# Minibinder variants against the BRCT domain of DNA ligase 4

The target was a BRCT domain of *Neurospora crassa* DNA ligase 4, the enzyme that seals DNA breaks in non-homologous end joining. The site consisted of a largely helical surface of aromatic and basic side chains, bordered by loops.

Target sequence: LRSFMFRRCRVFFALPSAGNGDGAAESKALRLKNYIRFGNGKVVDELETATHVVVVTAPLGESSKKEEREIAAELRYKISLREMGSPMPRIVKGEWVEDSWKEGTVVDEEEYVA

Starting minibinder, 81 residues: SRRRRVRLAAALFPNASDRLRKSGKPPIRLSPEQLEEFERRLEEAFVDEEFADAFIEWIADPNIELSPELERRIREIMRAA

Predicted complex (target, then binder):
């Protein structure tokens, strides 16, 4: 069940710039990447190969929510510059991975749009 | 699938065991040969899905503390290794 729940997912992780924090976003991202991998999904380094983009920021705070929205907006802009007909990844919050793992199945992305 | 999960868990185990120092426990250090034997025995232990899930949760999340029950199971596996 969990061993293959992410088998159709190729996930690109989008984080704030590496030099801007205390490592909390990176630590959270590592945990979520591990869930993807344990569920037989793939963590990808290129946006164009992704089925999903997971936006990860520090766990709490007003600045984390603002940062999440800013990252998502930038991603949508970058994707809008791609060739017409390019695949559109689902851009979701980190909670999509967490809740899917808790449930043991991929949950509806629509409720986790970043 | 079980073999893949075991390989991933074993690959992450050294980093997870190093995290024990932050909770005041000695880290668990295994030589390469000991790690190979640990991985082999872990594959047998992963037949128990409850154990496998608990181990993976601990391995995957740097903030989860090692439970006494899970620690006891790990020590049994190591003693045989």
């Amino acid at each position: 069940l969990r061993s293959f729940m992410f088998r159709r997912c190729r996930v690109f992780f989008a984080l704030p710039s590496a030099g801007n924090g205390d490592g909390a976003a990176e630590s959270k991202a590592l945990r979520l990447k591990n869930y993807i991998r344990f569920g037989n999904g793939k963590v990808v380094d290129e946006l164009e190969t992704a089925t999903h983009v997971v936006v990860v920021t520090a766990p709490l705070g007003e600045s984390s929510k603002k940062e999440e929205r800013e990252i998502a907006a930038e991603l949508r802009y970058k994707i809008s510059l791609r060739e017409m007909g390019s695949p559109m990844p689902r851009i979701v919050k980190g909670e999509w991975v967490e809740d899917s793992w808790k449930e043991g199945t991929v949950v509806d992305e629509e409720e986790y749009v970043a | 699938s079980r073999r893949r999960r075991v390989r991933l868990a074993a690959a992450l185990f050294p980093n997870a065991s190093d995290r024990l120092r932050k909770s005041g426990k000695p880290p668990i250090r295994l030589s390469p040969e000991q790690l190979e034997e640990f991985e082999r025995r872990l594959e047998e232990a992963f037949v128990d899905e409850e154990f496998a899930d608990a181990f993976i949760e601990w391995i995957a999340d740097p903030n989860i503390e090692l439970s006494p029950e899970l620690e006891r199971r790990i020590r049994e596996i190591m003693r045989a290794a």

All structures and binding outcomes described here were computed, and none was measured in an assay.

In the starting model, target Phe38 was surrounded by Leu8, Ala9 and Leu12 from binder helix 1 and by Ile56, Ile59 and Ala60 from helix 3. Binder Arg4 hydrogen-bonded to target Asn40 and to the backbone of Ser3 and Arg37. Further hydrogen bonds joined binder Glu57 to target Trp101 and the backbone of binder Ala60 to target Asn34, while binder Asp61 and Pro62 lay against target Arg31. Each variant was made from, and compared with, the current lead, meaning the best design up to that point. All mutations were in the binder.

## M78A

Carrying M78A, the modelled complex appeared more stable than that of the starting design. Neither methionine nor alanine at this helix 4 position made lasting contact with the target, so the contacts did not explain the gain. Alanine favors helices and may have helped the binder's own fold. This variant became the current lead.

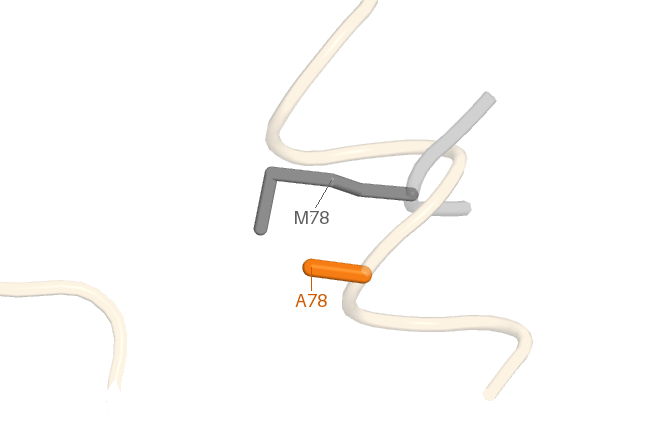
Close-up of M78A, with the old side chain in gray and the new one in orange; target residues, blue where shown, are too distant to appear here. Each close-up shows one of several predicted models, with close polar atoms joined by dashes; only those that persist from model to model count as bonds in the text.

## N15F and Q34E

On introducing N15F and Q34E, predicted binding deteriorated relative to the current lead, and the pair was dropped. Binder positions 15 (helix 1) and 34 (helix 2) had no persistent target partner before or after. The added aromatic ring or negative charge may have acted indirectly, but their effects could not be separated.

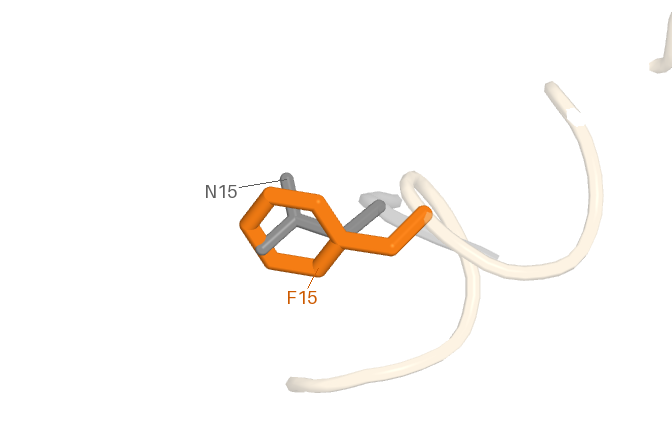
Close-up of N15F, with no target residue near enough to be drawn.

## R4Y and L12P

The R4Y/L12P variant was predicted to bind the target far worse and was set aside. In the current lead, Arg4 hydrogen-bonded to target Asn40 and the Arg37 backbone, and binder Leu12 rested on target Phe38. The variant could not be placed reliably on the target. Tyrosine removed the guanidinium donor and proline may have distorted helix 1, so either could have contributed.

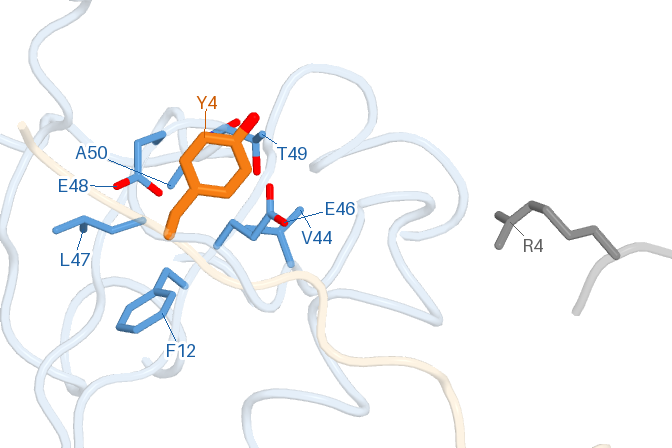
R4Y, with the variant laid onto the earlier design's pose and target Phe12, Val44 and Glu46 to Ala50 drawn.

## R4Y

With R4Y alone, the binder was expected to bind far less tightly, and the current lead was retained. No dependable binding geometry emerged, showing that this mutation was damaging even without the proline. A rigid, bulky ring probably fitted poorly where the flexible arginine had reached target Asn40 and the Arg37 backbone.

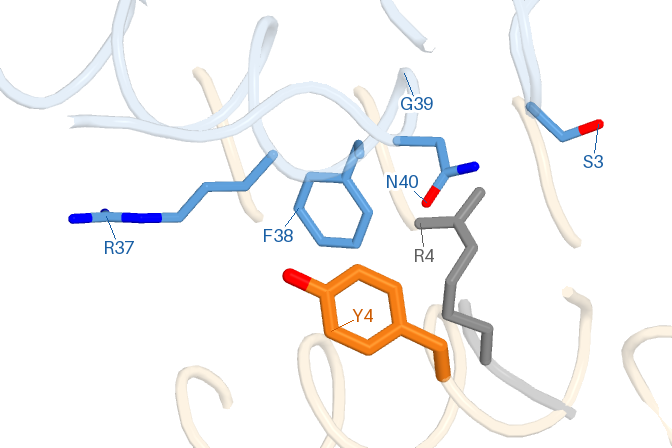
R4Y beside target Ser3, Arg37, Phe38, Gly39 and Asn40.

## I56Y

Carrying I56Y, the modelled complex appeared far less stable than that of the current lead, and the mutation was discarded. Ile56 in binder helix 3 had made nonpolar contact with target Phe38, whereas the variant's placement was too uncertain to assign contacts. The longer, hydroxyl-tipped side chain may have lacked room beside the target's ring.

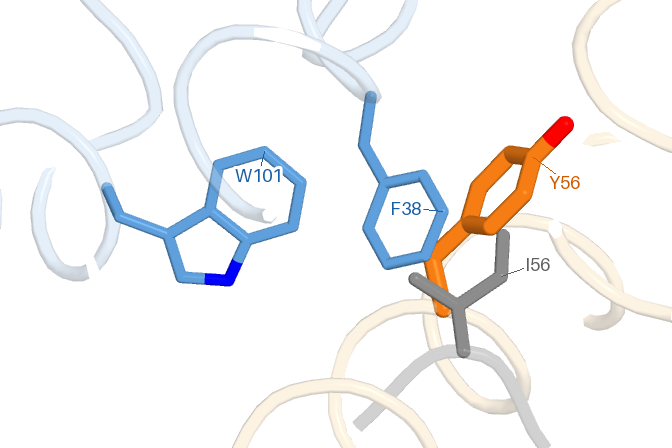
I56Y beside target Phe38 and Trp101.

## R4Q and R5N

After R4Q and R5N, predicted binding held roughly steady, and the current lead was not replaced. Binder Gln4 lost the arginine's hydrogen bonds and only grazed target Asn40. Binder Arg5 had leaned on target Ser3, whereas Asn5 lay against target Phe38 and hydrogen-bonded to its backbone. A salt bridge also formed between binder Asp53 and target Arg2. These gains plausibly offset the losses, so arginine at position 4 was dispensable in this combination.

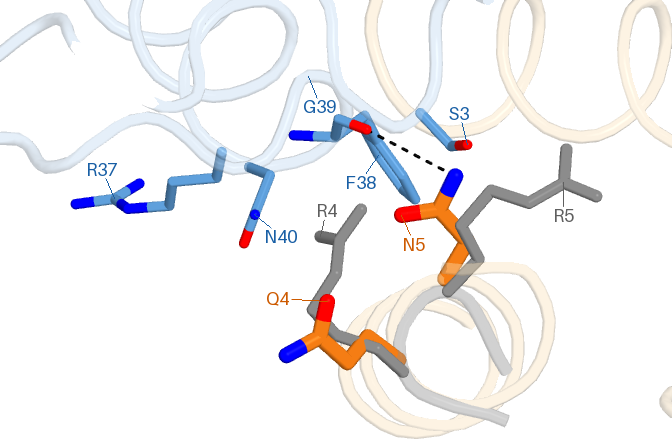
R4Q and R5N beside target Ser3, Arg37, Phe38, Gly39 and Asn40.

## L12A

The L12A variant was computed to bind much worse than the current lead and was not kept. Leu12 in binder helix 1 had covered part of target Phe38, and with alanine the binder found no well-defined position. A methyl group was probably too short to supply the same hydrophobic cover.

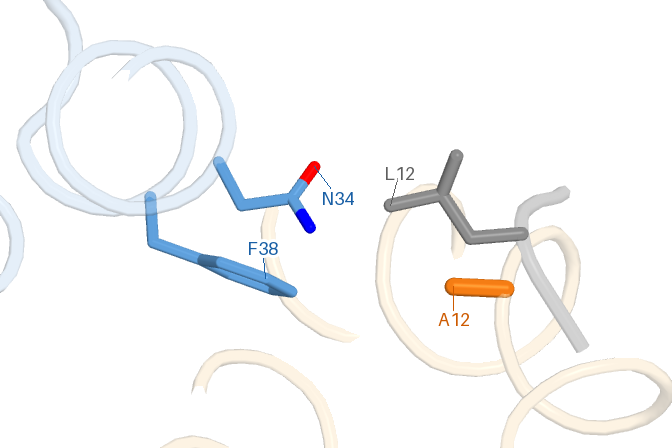
L12A beside target Asn34 and Phe38.

## P62I

With P62I, the binder was expected to bind much less tightly, so the current lead stood. Pro62, in the loop after binder helix 3, had sat against target Arg31; the isoleucine's contacts could not be established. Because isoleucine is also nonpolar, the loss may have reflected proline's compact shape or its restraint of the loop backbone.

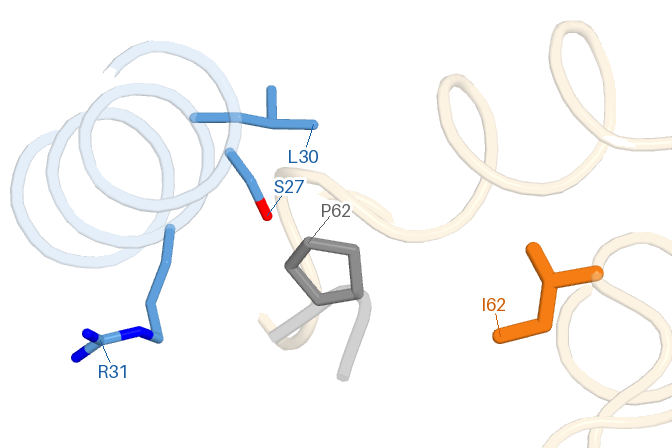
P62I, with the variant laid onto the earlier design's pose near target Ser27, Leu30 and Arg31.

## A9I and N15F

Carrying A9I and N15F, the predicted complex appeared far less stable and had no reliable arrangement, so neither mutation was kept. In binder helix 1, Ala9 had touched target Phe38, while Asn15 had no regular partner. Isoleucine may have crowded the target's ring, but A9I was not tested alone, and N15F had already appeared in an unfavorable pair.

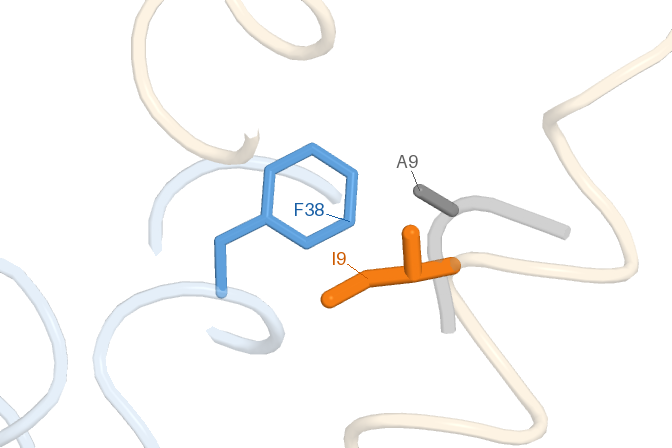
A9I beside target Phe38.

## L12A and A80R

When L12A was paired with A80R, predicted binding deteriorated sharply, and the current lead remained. Ala80 in binder helix 4 had been outside the interface, and the variant's orientation was uncertain. Shortening binder Leu12, which had met target Phe38, was sufficient for a large loss on its own, and the added arginine gave no evident rescue.

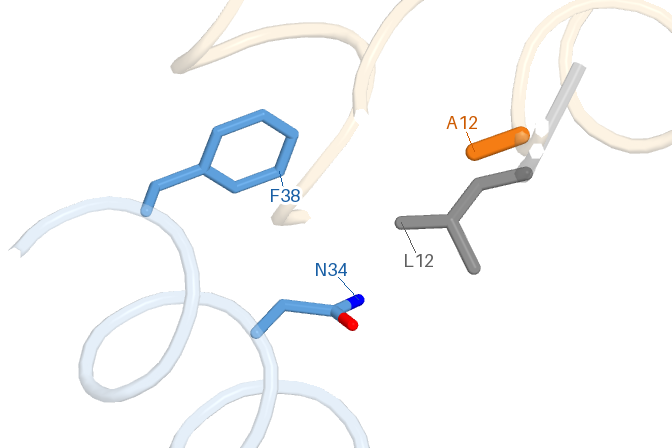
L12A in the double variant, beside target Asn34 and Phe38.

## L8N and L12T

The L8N/L12T variant was predicted to bind far worse and was rejected. Binder Leu8 had lain across target Arg37 and Phe38, with binder Leu12 meeting the same ring a helical turn later. The variant yielded no trustworthy complex. Smaller polar side chains presumably eroded this hydrophobic face of helix 1, although the share of each mutation was unknown.

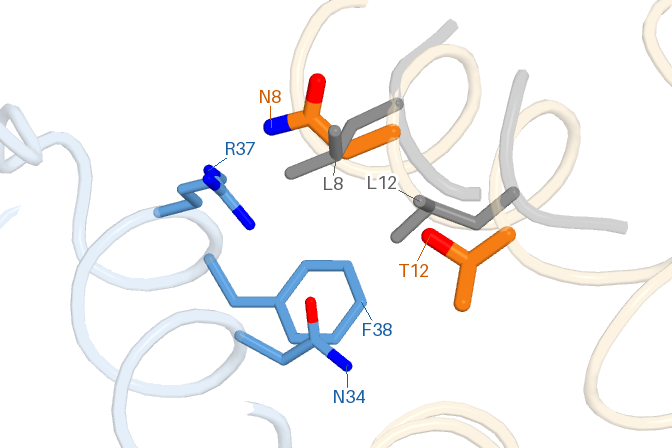
L8N and L12T beside target Asn34, Arg37 and Phe38.

## R4M and I59V

With R4M and I59V, the binder was expected to bind far less tightly, and the pair was not carried forward. No clear binding mode was obtained. Methionine lacked the donors through which binder Arg4 had engaged target Arg37 and Asn40, and valine shortened a helix 3 side chain that had touched target Phe38. Either change, or both, could have been responsible.

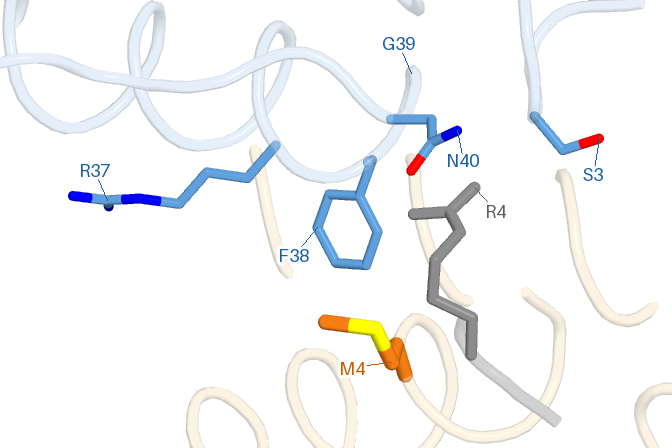
R4M beside target Ser3, Arg37, Phe38, Gly39 and Asn40.

## I56V

Carrying I56V, the modelled complex appeared about as stable as that of the current lead, which was retained. Binder Val56 preserved the contact with target Phe38 and also touched Trp101, while a salt bridge between binder Asp61 and target Arg31 was lost. Valine, branched and aliphatic like isoleucine, apparently fitted where tyrosine had not.

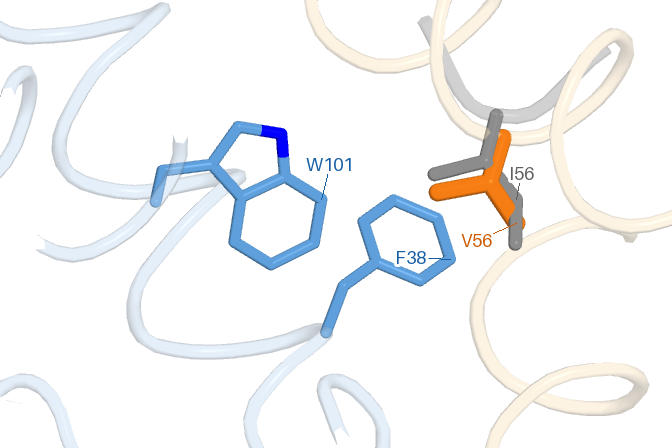
I56V beside target Phe38 and Trp101.

## I56W

On introducing I56W, predicted binding fell far below that of the current lead, and the mutation was dropped. The isoleucine's contact with target Phe38 gave way to an ill-defined complex. Together with the tyrosine and valine variants, this suggested that the space by target Phe38 and Trp101 accepted compact aliphatic groups but not large rings.

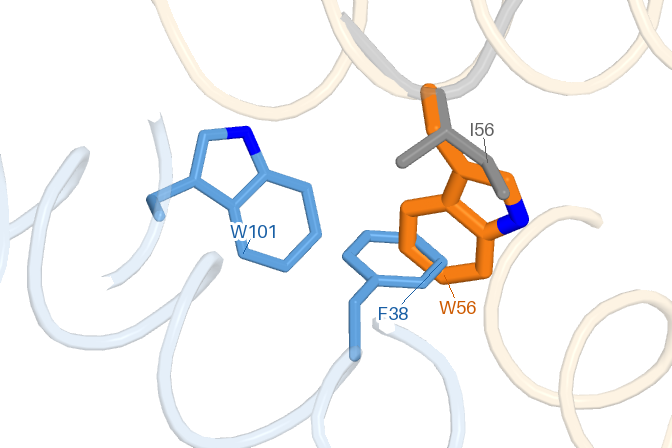
I56W, with the variant laid onto the earlier design's pose near target Phe38 and Trp101.

## L12V and S17M

The L12V/S17M variant was computed to bind much worse and was set aside. Both positions lay in binder helix 1, where Leu12 had engaged target Phe38 and Ser17 had made no sustained contact. The new side chains could not be located reliably against the target. Valine's shorter reach would be consistent with the L12A result, but a contribution from S17M was not excluded.

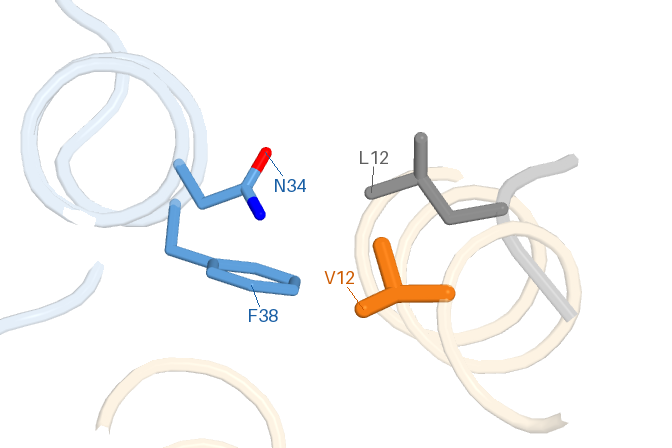
L12V beside target Asn34 and Phe38.

## P62R

With P62R, the binder was expected to bind far less tightly, leaving the current lead in place. The proline had rested against target Arg31, and the variant had no convincing placement. Repulsion between the arginines was possible, but uncharged isoleucine had also fared poorly, making loss of proline's shape or rigidity the simpler inference.

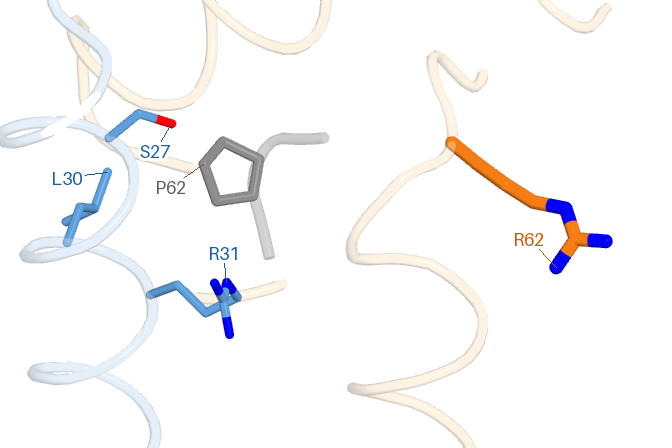
P62R, with the variant laid onto the earlier design's pose near target Ser27, Leu30 and Arg31.

## A16G and E36A

Carrying A16G and E36A, the modelled complex appeared more stable, and both mutations joined M78A in the current lead. Binder positions 16 (helix 1) and 36 (helix 2) made no consistent target contact in either form, leaving the gain unexplained by the interface. Glycine's backbone freedom or the removal of a negative charge may have adjusted the fold, but neither mutation was tested separately.

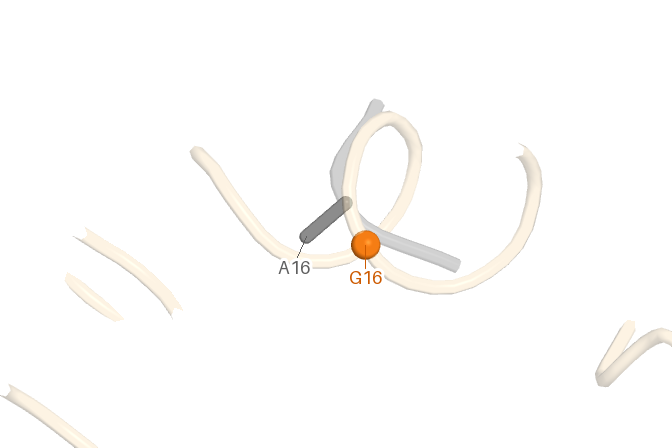
Close-up of A16G, with no target residue near enough to be drawn.

## I64A

After I64A, predicted binding improved over the current lead, and the mutation was kept. Position 64 lay in the same binder loop as Asp61 and Pro62, but neither isoleucine nor alanine steadily touched the target. The smaller side chain may have helped this loop settle, although the contacts offered no direct explanation.

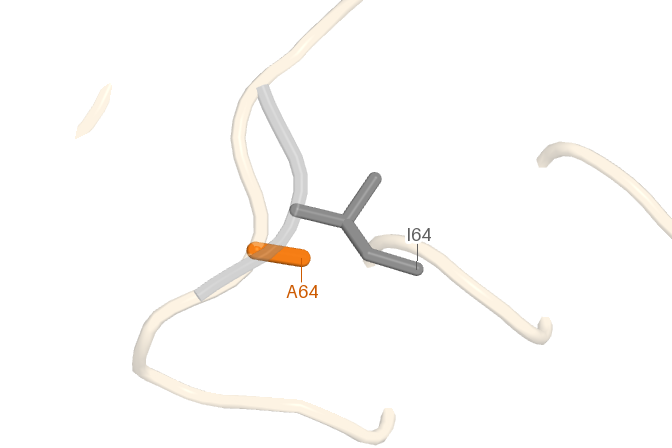
Close-up of I64A, with no target residue near enough to be drawn.

## The design carrying A16G, E36A, I64A and M78A

The best design overall combined A16G, E36A, I64A and M78A and was predicted to bind far better than the starting design.

Final sequence: SRRRRVRLAAALFPNGSDRLRKSGKPPIRLSPEQLAEFERRLEEAFVDEEFADAFIEWIADPNAELSPELERRIREIARAA

Its interface was modelled with confidence and retained the nonpolar cluster around target Phe38. Salt bridges linked binder Glu57 to target Arg2 and binder Asp61 to target Arg31.

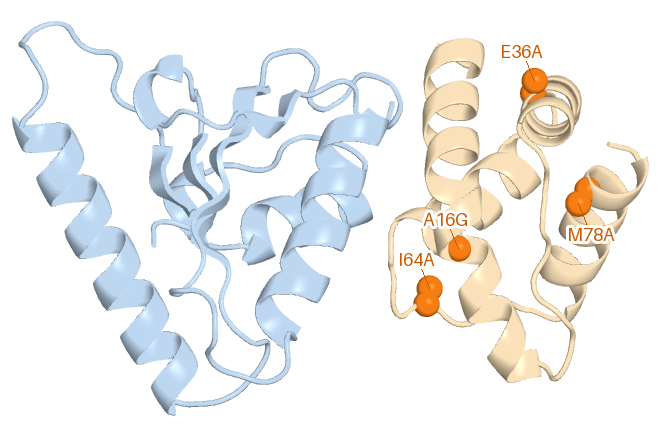
The whole final complex, with the target in pale blue, the binder in pale orange and side chains that differ from the start as orange spheres.

## What the predictions favored

The predictions favored a close-fitting aliphatic surround for target Phe38, formed by binder Leu8, Ala9, Leu12, Ile56, Ile59 and Ala60. The clearest preferences were for leucine over alanine at position 12 and for isoleucine or valine at position 56. Support for leucine at 8, a small residue at 9 and isoleucine at 59 was weaker, because these were changed only in pairs.

At the rim, the favored design placed binder Pro62 against target Leu30 and Arg31, with acidic residues at 57 and 61 facing the target's arginines. Hydrogen bonds ran from binder Glu57 to target Trp101 and from the binder's Ala60 backbone to target Asn34. Helix 1 appeared to need a hydrogen bond to the target's Arg37 to Asn40 segment, supplied by Arg4 or, alongside Gln4, by Asn5.

All retained mutations introduced smaller side chains outside the direct contacts. Within the interface, the predictions argued against large aromatic rings at binder positions 4 and 56, shortening Leu12, and replacing Pro62.